Fitting a helical minibinder to the TrpR-like protein YerC/YecD

The site on YerC/YecD, a TrpR-like protein from Eubacteriales, poses a problem of mixed chemistry. Alanines and a glycine offer little side chain to grip, while nearby tyrosines and arginines present aromatic rings and positive charge. A binder has to accommodate all of these on one face. The structures and the changes in binding described here are predictions, and none is a measurement.

Target sequence: MTNIRNESIDLLFNTIMDLSSVDEFYDFFTDVCTVKELQDMAQRLQIAIMLDKGISYQNITKETGVSAATIGRVSRCLNYGSGGYRSVIDRMKNKTDR

Starting design, 89 residues: SEEFAKTAENMMNRVHELAKKAKTEEEKKMVEESFDSYEAILEYGDYYMKVGEGKIVKMIEEKLKEIINLPLEELRKKLFELLEEVKAQ

A model of the two together, with the target as the first chain:
Amino acid sequence: MTNIRNESIDLLFNTIMDLSSVDEFYDFFTDVCTVKELQDMAQRLQIAIMLDKGISYQNITKETGVSAATIGRVSRCLNYGSGGYRSVIDRMKNKTDR
Amino acid sequence: SEEFAKTAENMMNRVHELAKKAKTEEEKKMVEESFDSYEAILEYGDYYMKVGEGKIVKMIEEKLKEIINLPLEELRKKLFELLEEVKAQ
Repeated sequence: MTNIRNESIDLLFNTIMDLSSVDEFYDFFTDVCTVKELQDMAQRLQIAIMLDKGISYQNITKETGVSAATIGRVSRCLNYGSGGYRSVIDRMKNKTDR
Repeated sequence: SEEFAKTAENMMNRVHELAKKAKTEEEKKMVEESFDSYEAILEYGDYYMKVGEGKIVKMIEEKLKEIINLPLEELRKKLFELLEEVKAQ
């Protein structure tokens, strides 16, 4: 098992946890990431949501233009990974304002 | 491209089913190796599709369909062999 925890990564995550508004997230992540990196992260979350809804790879590629490899990688993480996607998606589904 | 996406989904579902049944550490290792080979095959398939190598993409689709129902140990081996063949293109 690969453990990626270290002081640098802890600092990053603790810094992110102190952000308190969408505007602060935009400012910080726009500085830290390229536009493409941020867009790719947002897209991977959207793919995970679509997979959880049972949307086929074919329809995901049609709607988003993403490759089968990207969908497969997200699917592996969603169903066999660390539980990060699952935890977030389950929280979304438990909210009543949708 | 539609057929490639469908084939990709079917194989992912197959490896996931085998992952649920894996009990021994050896079986779990074979599952991880199968995922690794399969993801790499998809990366090459996507690349060949982008550059217009439709014949190679069709070969990948056909070989994935041929091996999808193999038992875990054989599937792992065939996925690795396919990856090596695709890399040699």

The binder meets the target with its first two helices. In the contacts described below, residues numbered up to 46 are the binder's, and those from 56 onward are the target's. Each step applies replacements to the running best, initially the starting design.

Step 1, E39K in helix 2, is predicted to bind far worse. The binder's Glu39 lies against target Arg76 and forms a salt bridge with it. With lysine there, no reliable bound arrangement emerges, plausibly because a positive charge now faces the arginine. The starting design stays.

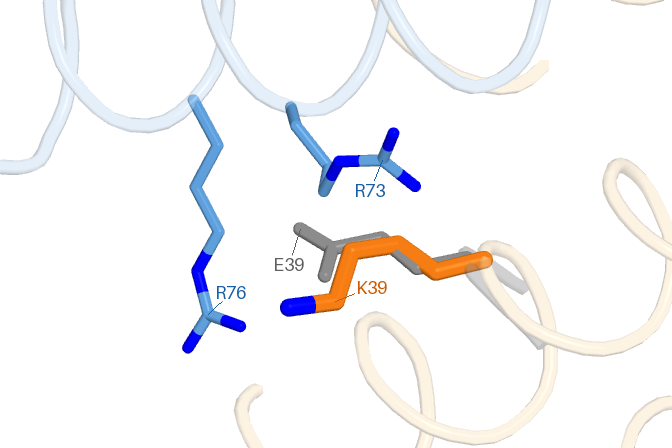
E39K beside target Arg73 and Arg76, with the old side chain in gray, the new one in orange and target residues in blue. Only one of the repeated predictions is pictured each time, with dashes for its possible hydrogen bonds; the discussion ignores those that don't recur across predictions.

Step 2, E2A/A19V in helix 1, is predicted to be neutral and is not kept. Ala2 still touches target Gln58, adding a backbone hydrogen bond, and Val19 meets Tyr80 as alanine does. Tyr80 gains contact with the binder's His16 but loses Val31, so the changes may offset each other.

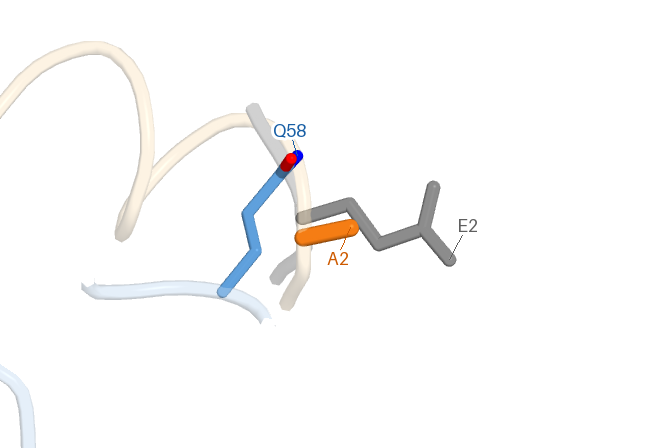
E2A beside target Gln58.

Step 3, E39K/L42V, is computed to be strongly unfavorable and is dropped. Leu42 normally rests on target Ala69, but this variant cannot be placed on the target with confidence. Lysine at 39 does that alone, so little can be learned about the valine.

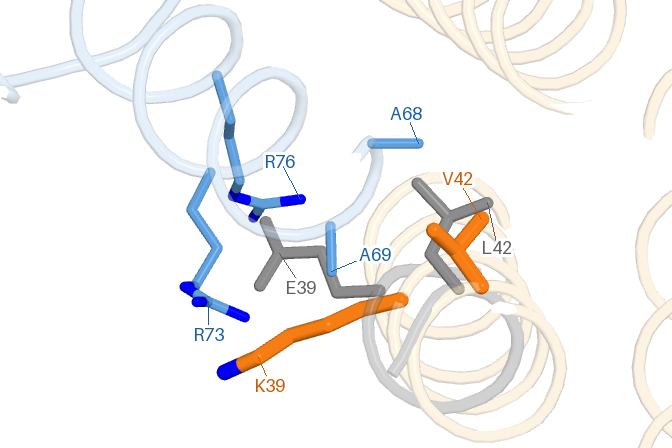
E39K/L42V with target Ala68, Ala69, Arg73 and Arg76.

Step 4, E39L, is predicted to bind better and becomes the running best. Leucine gives up the salt bridge to target Arg76 and settles against Gly72 and Arg73. Glycine leaves the helix surface exposed, and covering it with a nonpolar side chain appears to be worth more than the ion pair, especially as the binder's Glu32 and Asp36 still engage Arg76.

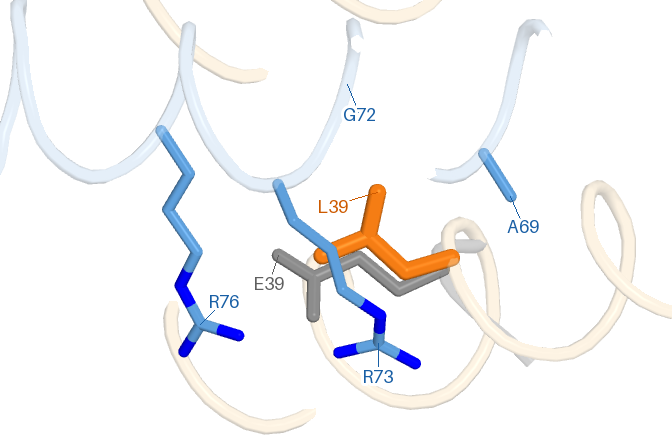
E39L with target Ala69, Gly72, Arg73 and Arg76.

Step 5, F35E/D46E, is predicted to be highly deleterious and is discarded. In the running best, Phe35 lies on target Arg76 and Tyr80, while Asp46 hydrogen-bonds to Ser67 and the backbone of Ala68 and Ala69. The variant yields no dependable complex. Losing the ring or lengthening the closely fitted acid could each be responsible.

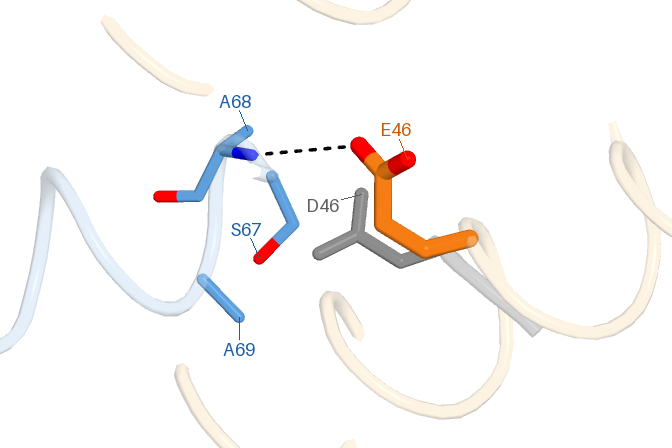
D46E with target Ser67, Ala68 and Ala69.

Step 6, F4H/E32L, is predicted to bind worse, leaving the running best unchanged. The more polar His4 only grazes target Ala68, which Phe4 covers. Leu32 keeps the contact with Tyr80 but cannot make glutamate's salt bridge to Arg76. The cost cannot be assigned to either replacement alone.

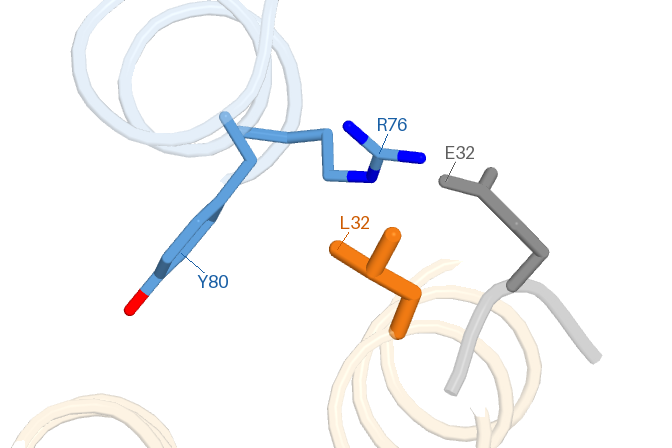
E32L with target Arg76 and Tyr80.

Step 7, V31I, is computed to be neutral and is not retained. Val31 touches target Tyr80, whereas the larger isoleucine finds no consistent partner. Elsewhere His16 gains a hydrogen bond to Ser75. The contact from position 31 seems to matter little here.

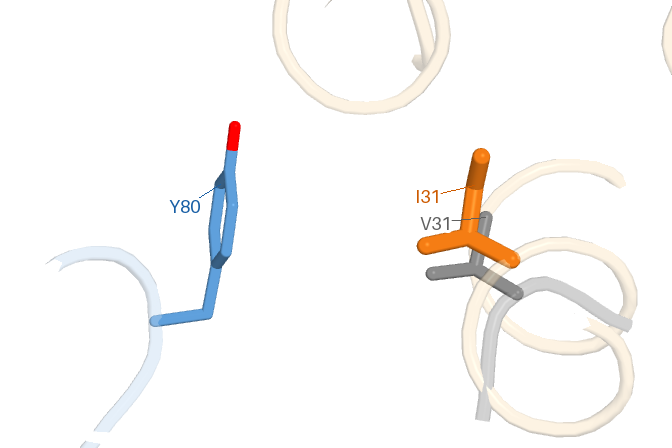
V31I beside target Tyr80.

Step 8, A5L/M12F in helix 1, is predicted to be beneficial, and both replacements carry forward. Leu5 keeps alanine's contacts with target Tyr57 and Gln58 and extends to Thr61 and Ala68. Phe12 lies on Ser75 and Arg76, where methionine meets Tyr57 and Gly72. Filling spare room around position 5 is a reasonable explanation, although the pair is tested only together.

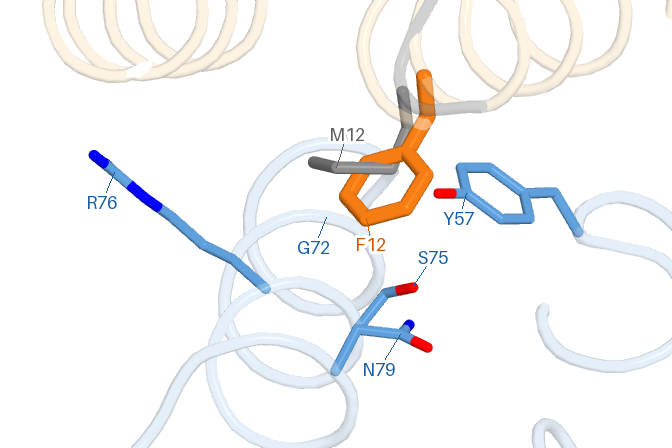
M12F with target Tyr57, Gly72, Ser75, Arg76 and Asn79.

Step 9, A8M/D46S, is predicted to bind much worse and is dropped. Ser46 hardly reaches target Ala68 and Ala69, and aspartate's hydrogen bonds disappear. Those alanines begin a helix, where exposed backbone NH groups generally welcome a carboxylate. Met8 also makes less contact with Tyr57 than alanine does, and Leu5 loses that ring, so both replacements may contribute.

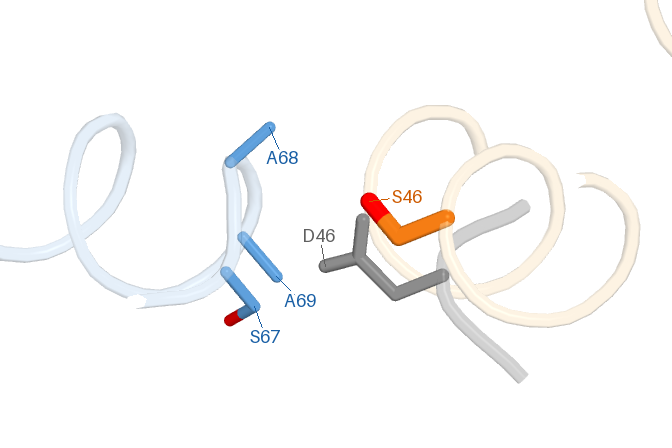
D46S with target Ser67, Ala68 and Ala69.

Step 10, F12T/E43I, is computed to be very unfavorable and is set aside. Thr12 trades the ring's packing against target Ser75 and Arg76 for a hydrogen bond to Tyr57. Ile43 loses glutamate's salt bridge to Arg73 and most of its contact with Ala69. The new hydrogen bond apparently cannot repay these losses.

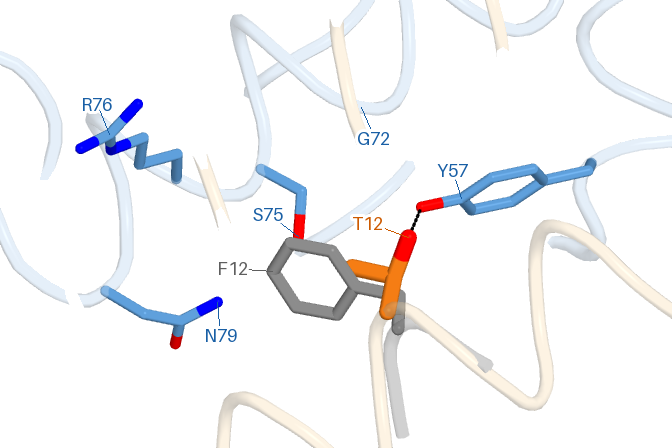
F12T with target Tyr57, Gly72, Ser75, Arg76 and Asn79.

Step 11, E9D/D36S, is predicted to be strongly deleterious and is not kept. The shorter Asp9 preserves the hydrogen bond to the backbone of target Tyr57 but no longer touches Ser56. Ser36 loses the salt bridge to Arg76. Removing that charge pairing looks like the larger chemical change, though it is not isolated.

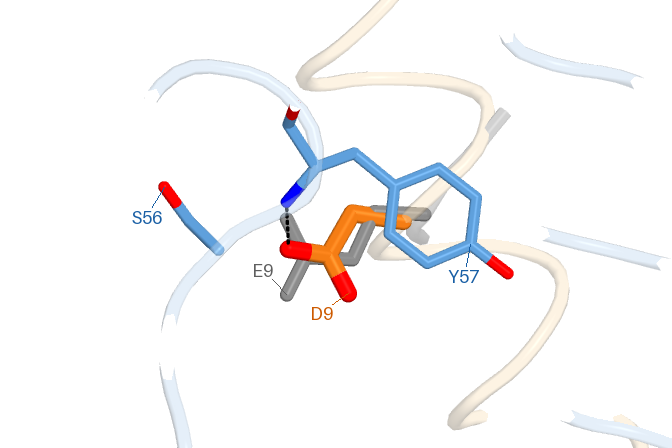
E9D with target Ser56 and Tyr57.

Step 12, F12S/Y38W, is predicted to bind worse, so the running best stands. Ser12 hydrogen-bonds to target Tyr57 and Ser75 in place of phenylalanine's packing. Trp38 reaches Gly72, whereas Tyr38 only brushes Tyr57. As with threonine, a small polar residue at 12 may be a poor substitute for nonpolar bulk.

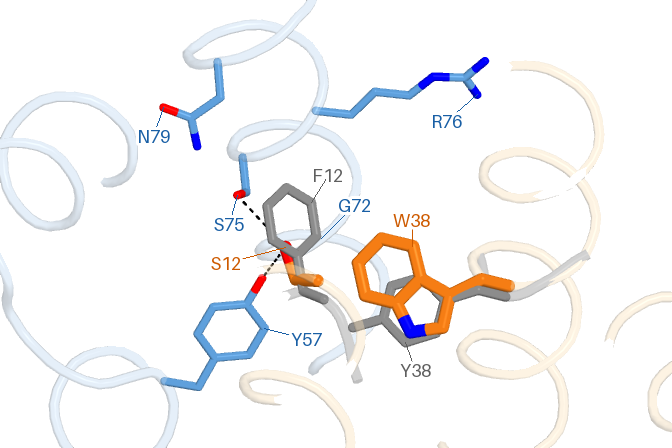
F12S/Y38W with target Tyr57, Gly72, Ser75, Arg76 and Asn79.

Step 13, F35Y/Y38L, is computed to be favorable and gives a new running best. Tyr35 keeps a ring against target Arg76 and Tyr80, and Leu38 makes no lasting contact with the target. Meanwhile Phe12 shifts from Ser75 and Arg76 to Tyr57 and Gly72, and His16 gains a hydrogen bond to Ser75. The replaced residues' own contacts do not explain the gain, which may come from this repacking.

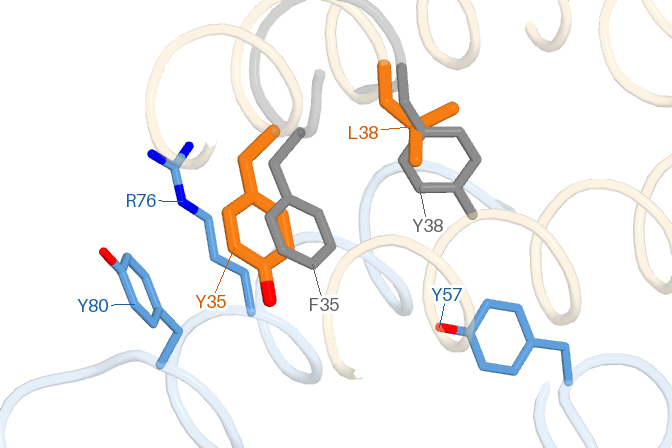
F35Y/Y38L with target Tyr57, Arg76 and Tyr80.

Step 14, E32L/Y35G, is predicted to bind far worse and is discarded. Leu32 lacks the salt bridge to target Arg76, and Gly35 has no side chain to cover Arg76 and Tyr80. Neither position now rests on Tyr80. Glycine may also make helix 2 less stable.

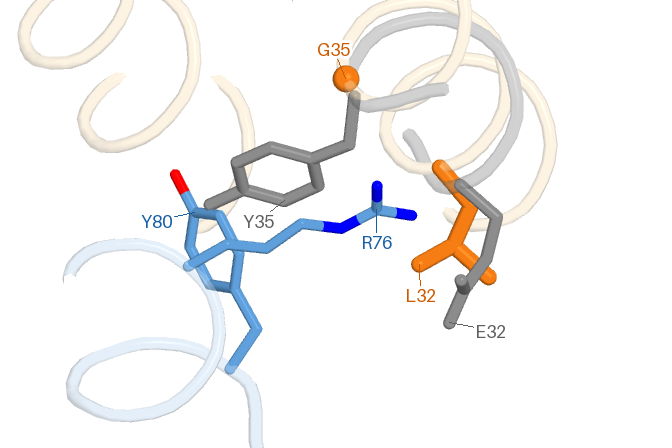
E32L/Y35G with target Arg76 and Tyr80.

Step 15, V31A/Y35D, is computed to be highly unfavorable and is dropped. Asp35 forms a salt bridge with target Arg76, yet both positions lose their hold on Tyr80, and several helix 1 contacts fall away. Together with the glutamate and glycine variants, this suggests that position 35 needs a ring more than a complementary charge.

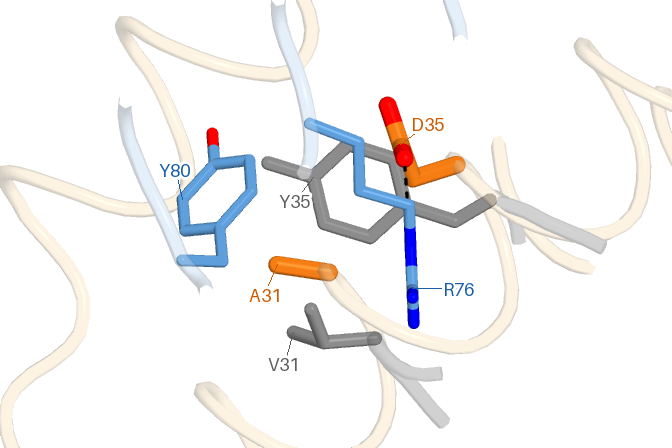
V31A/Y35D with target Arg76 and Tyr80.

Step 16, Y35W/L39F, is predicted to bind much worse and is not retained. Trp35 still lies on target Arg76 and Tyr80, and Phe39 adds Arg76 to leucine's contacts. In helix 1, however, Phe4 loses Ala68, Ala8 loses Tyr57 and Glu9 loses Ser56. The extra bulk on helix 2 may wedge its neighbor away from the target.

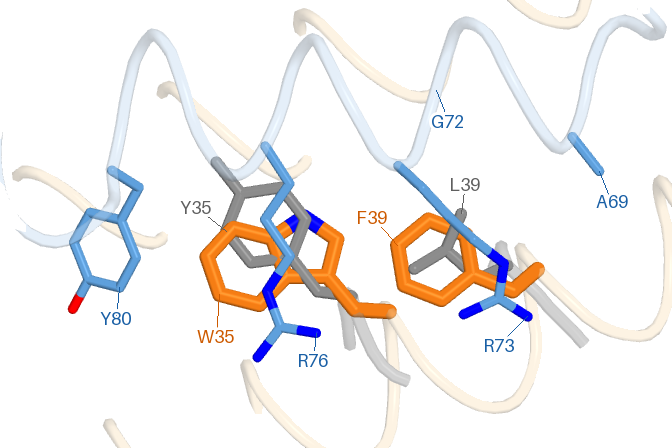
Y35W/L39F with target Ala69, Gly72, Arg73, Arg76 and Tyr80.

Step 17, L5F/F12M/V31I, is predicted to be beneficial, and all three replacements enter the running best. Phe5 keeps leucine's contacts with target Tyr57, Thr61 and Ala68 and adds Gln58, Ser67 and Ile71. The restored Met12 spans Tyr57, Gly72 and now Arg76, while Ile31 touches Tyr80 as valine does. Since V31I alone is neutral in an earlier background, the gain more likely comes from the broad ring at 5, the flexible chain at 12, or both.

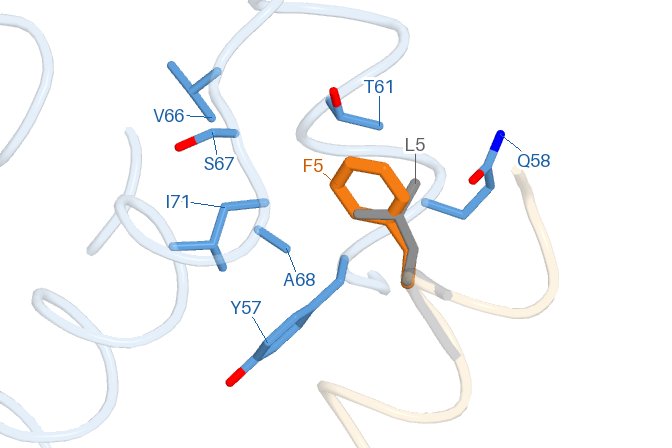
L5F with target Tyr57, Gln58, Thr61, Val66, Ser67, Ala68 and Ile71.

Step 18, K28S/E32D/L42P, is computed to be strongly unfavorable and is set aside. Position 28 remains at the fringe of target Tyr80, Asp32 exchanges packing on that residue for a hydrogen bond, and Pro42 touches Ala68 as well as Ala69. These contacts hardly explain so large a loss. Proline probably distorts helix 2, which would fit Met12 losing Tyr57 and Arg76, and Asp46 losing its packing against Ala68.

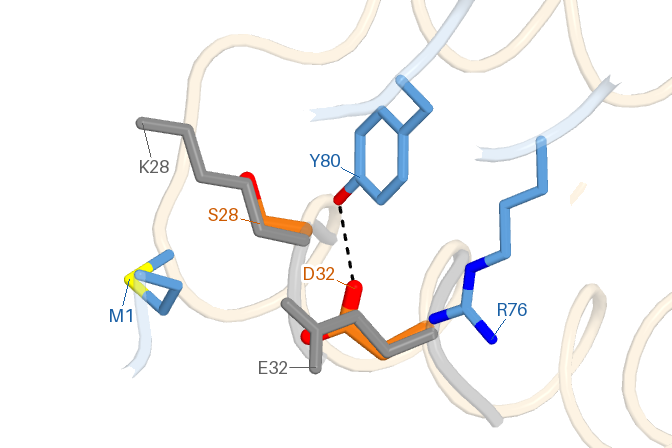
K28S/E32D with target Arg76 and Tyr80.

The overall best is the design from step 17, which carries A5F/V31I/F35Y/Y38L/E39L relative to the start. It is predicted to bind far better than the starting design, and its interface is modelled with confidence.

Final sequence: SEEFFKTAENMMNRVHELAKKAKTEEEKKMIEESYDSLLAILEYGDYYMKVGEGKIVKMIEEKLKEIINLPLEELRKKLFELLEEVKAQ

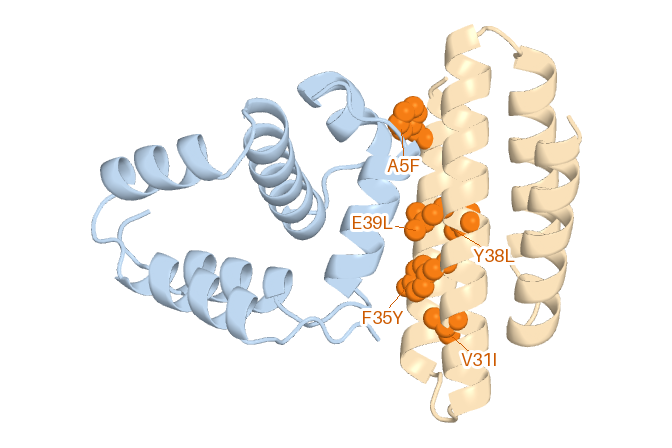
The final complex, with the target in pale blue, the binder in pale orange and side chains that differ from the start as orange spheres.

The predictions favor a binder with fitted nonpolar side chains flanked by well-placed acids. On helix 1, that means a large hydrophobic residue at 5, among target Tyr57, Thr61, Ala68 and Ile71, and methionine or phenylalanine at 12. On helix 2, it means leucine at 39 over Gly72, the only gain traced to a single replacement, and phenylalanine or tyrosine at 35 against Arg76 and Tyr80. The acids to preserve appear to be Asp36 for Arg76, Glu43 for Arg73, and Asp46 for Ser67 and the backbone that follows it, along with Glu9 at the backbone of Tyr57.

The predictions most clearly disfavor lysine at 39. On the evidence of combined replacements, they also argue against small polar residues at 12, an acid or glycine at 35, enlarging 35 and 39 together, replacing Asp46, and putting proline within helix 2.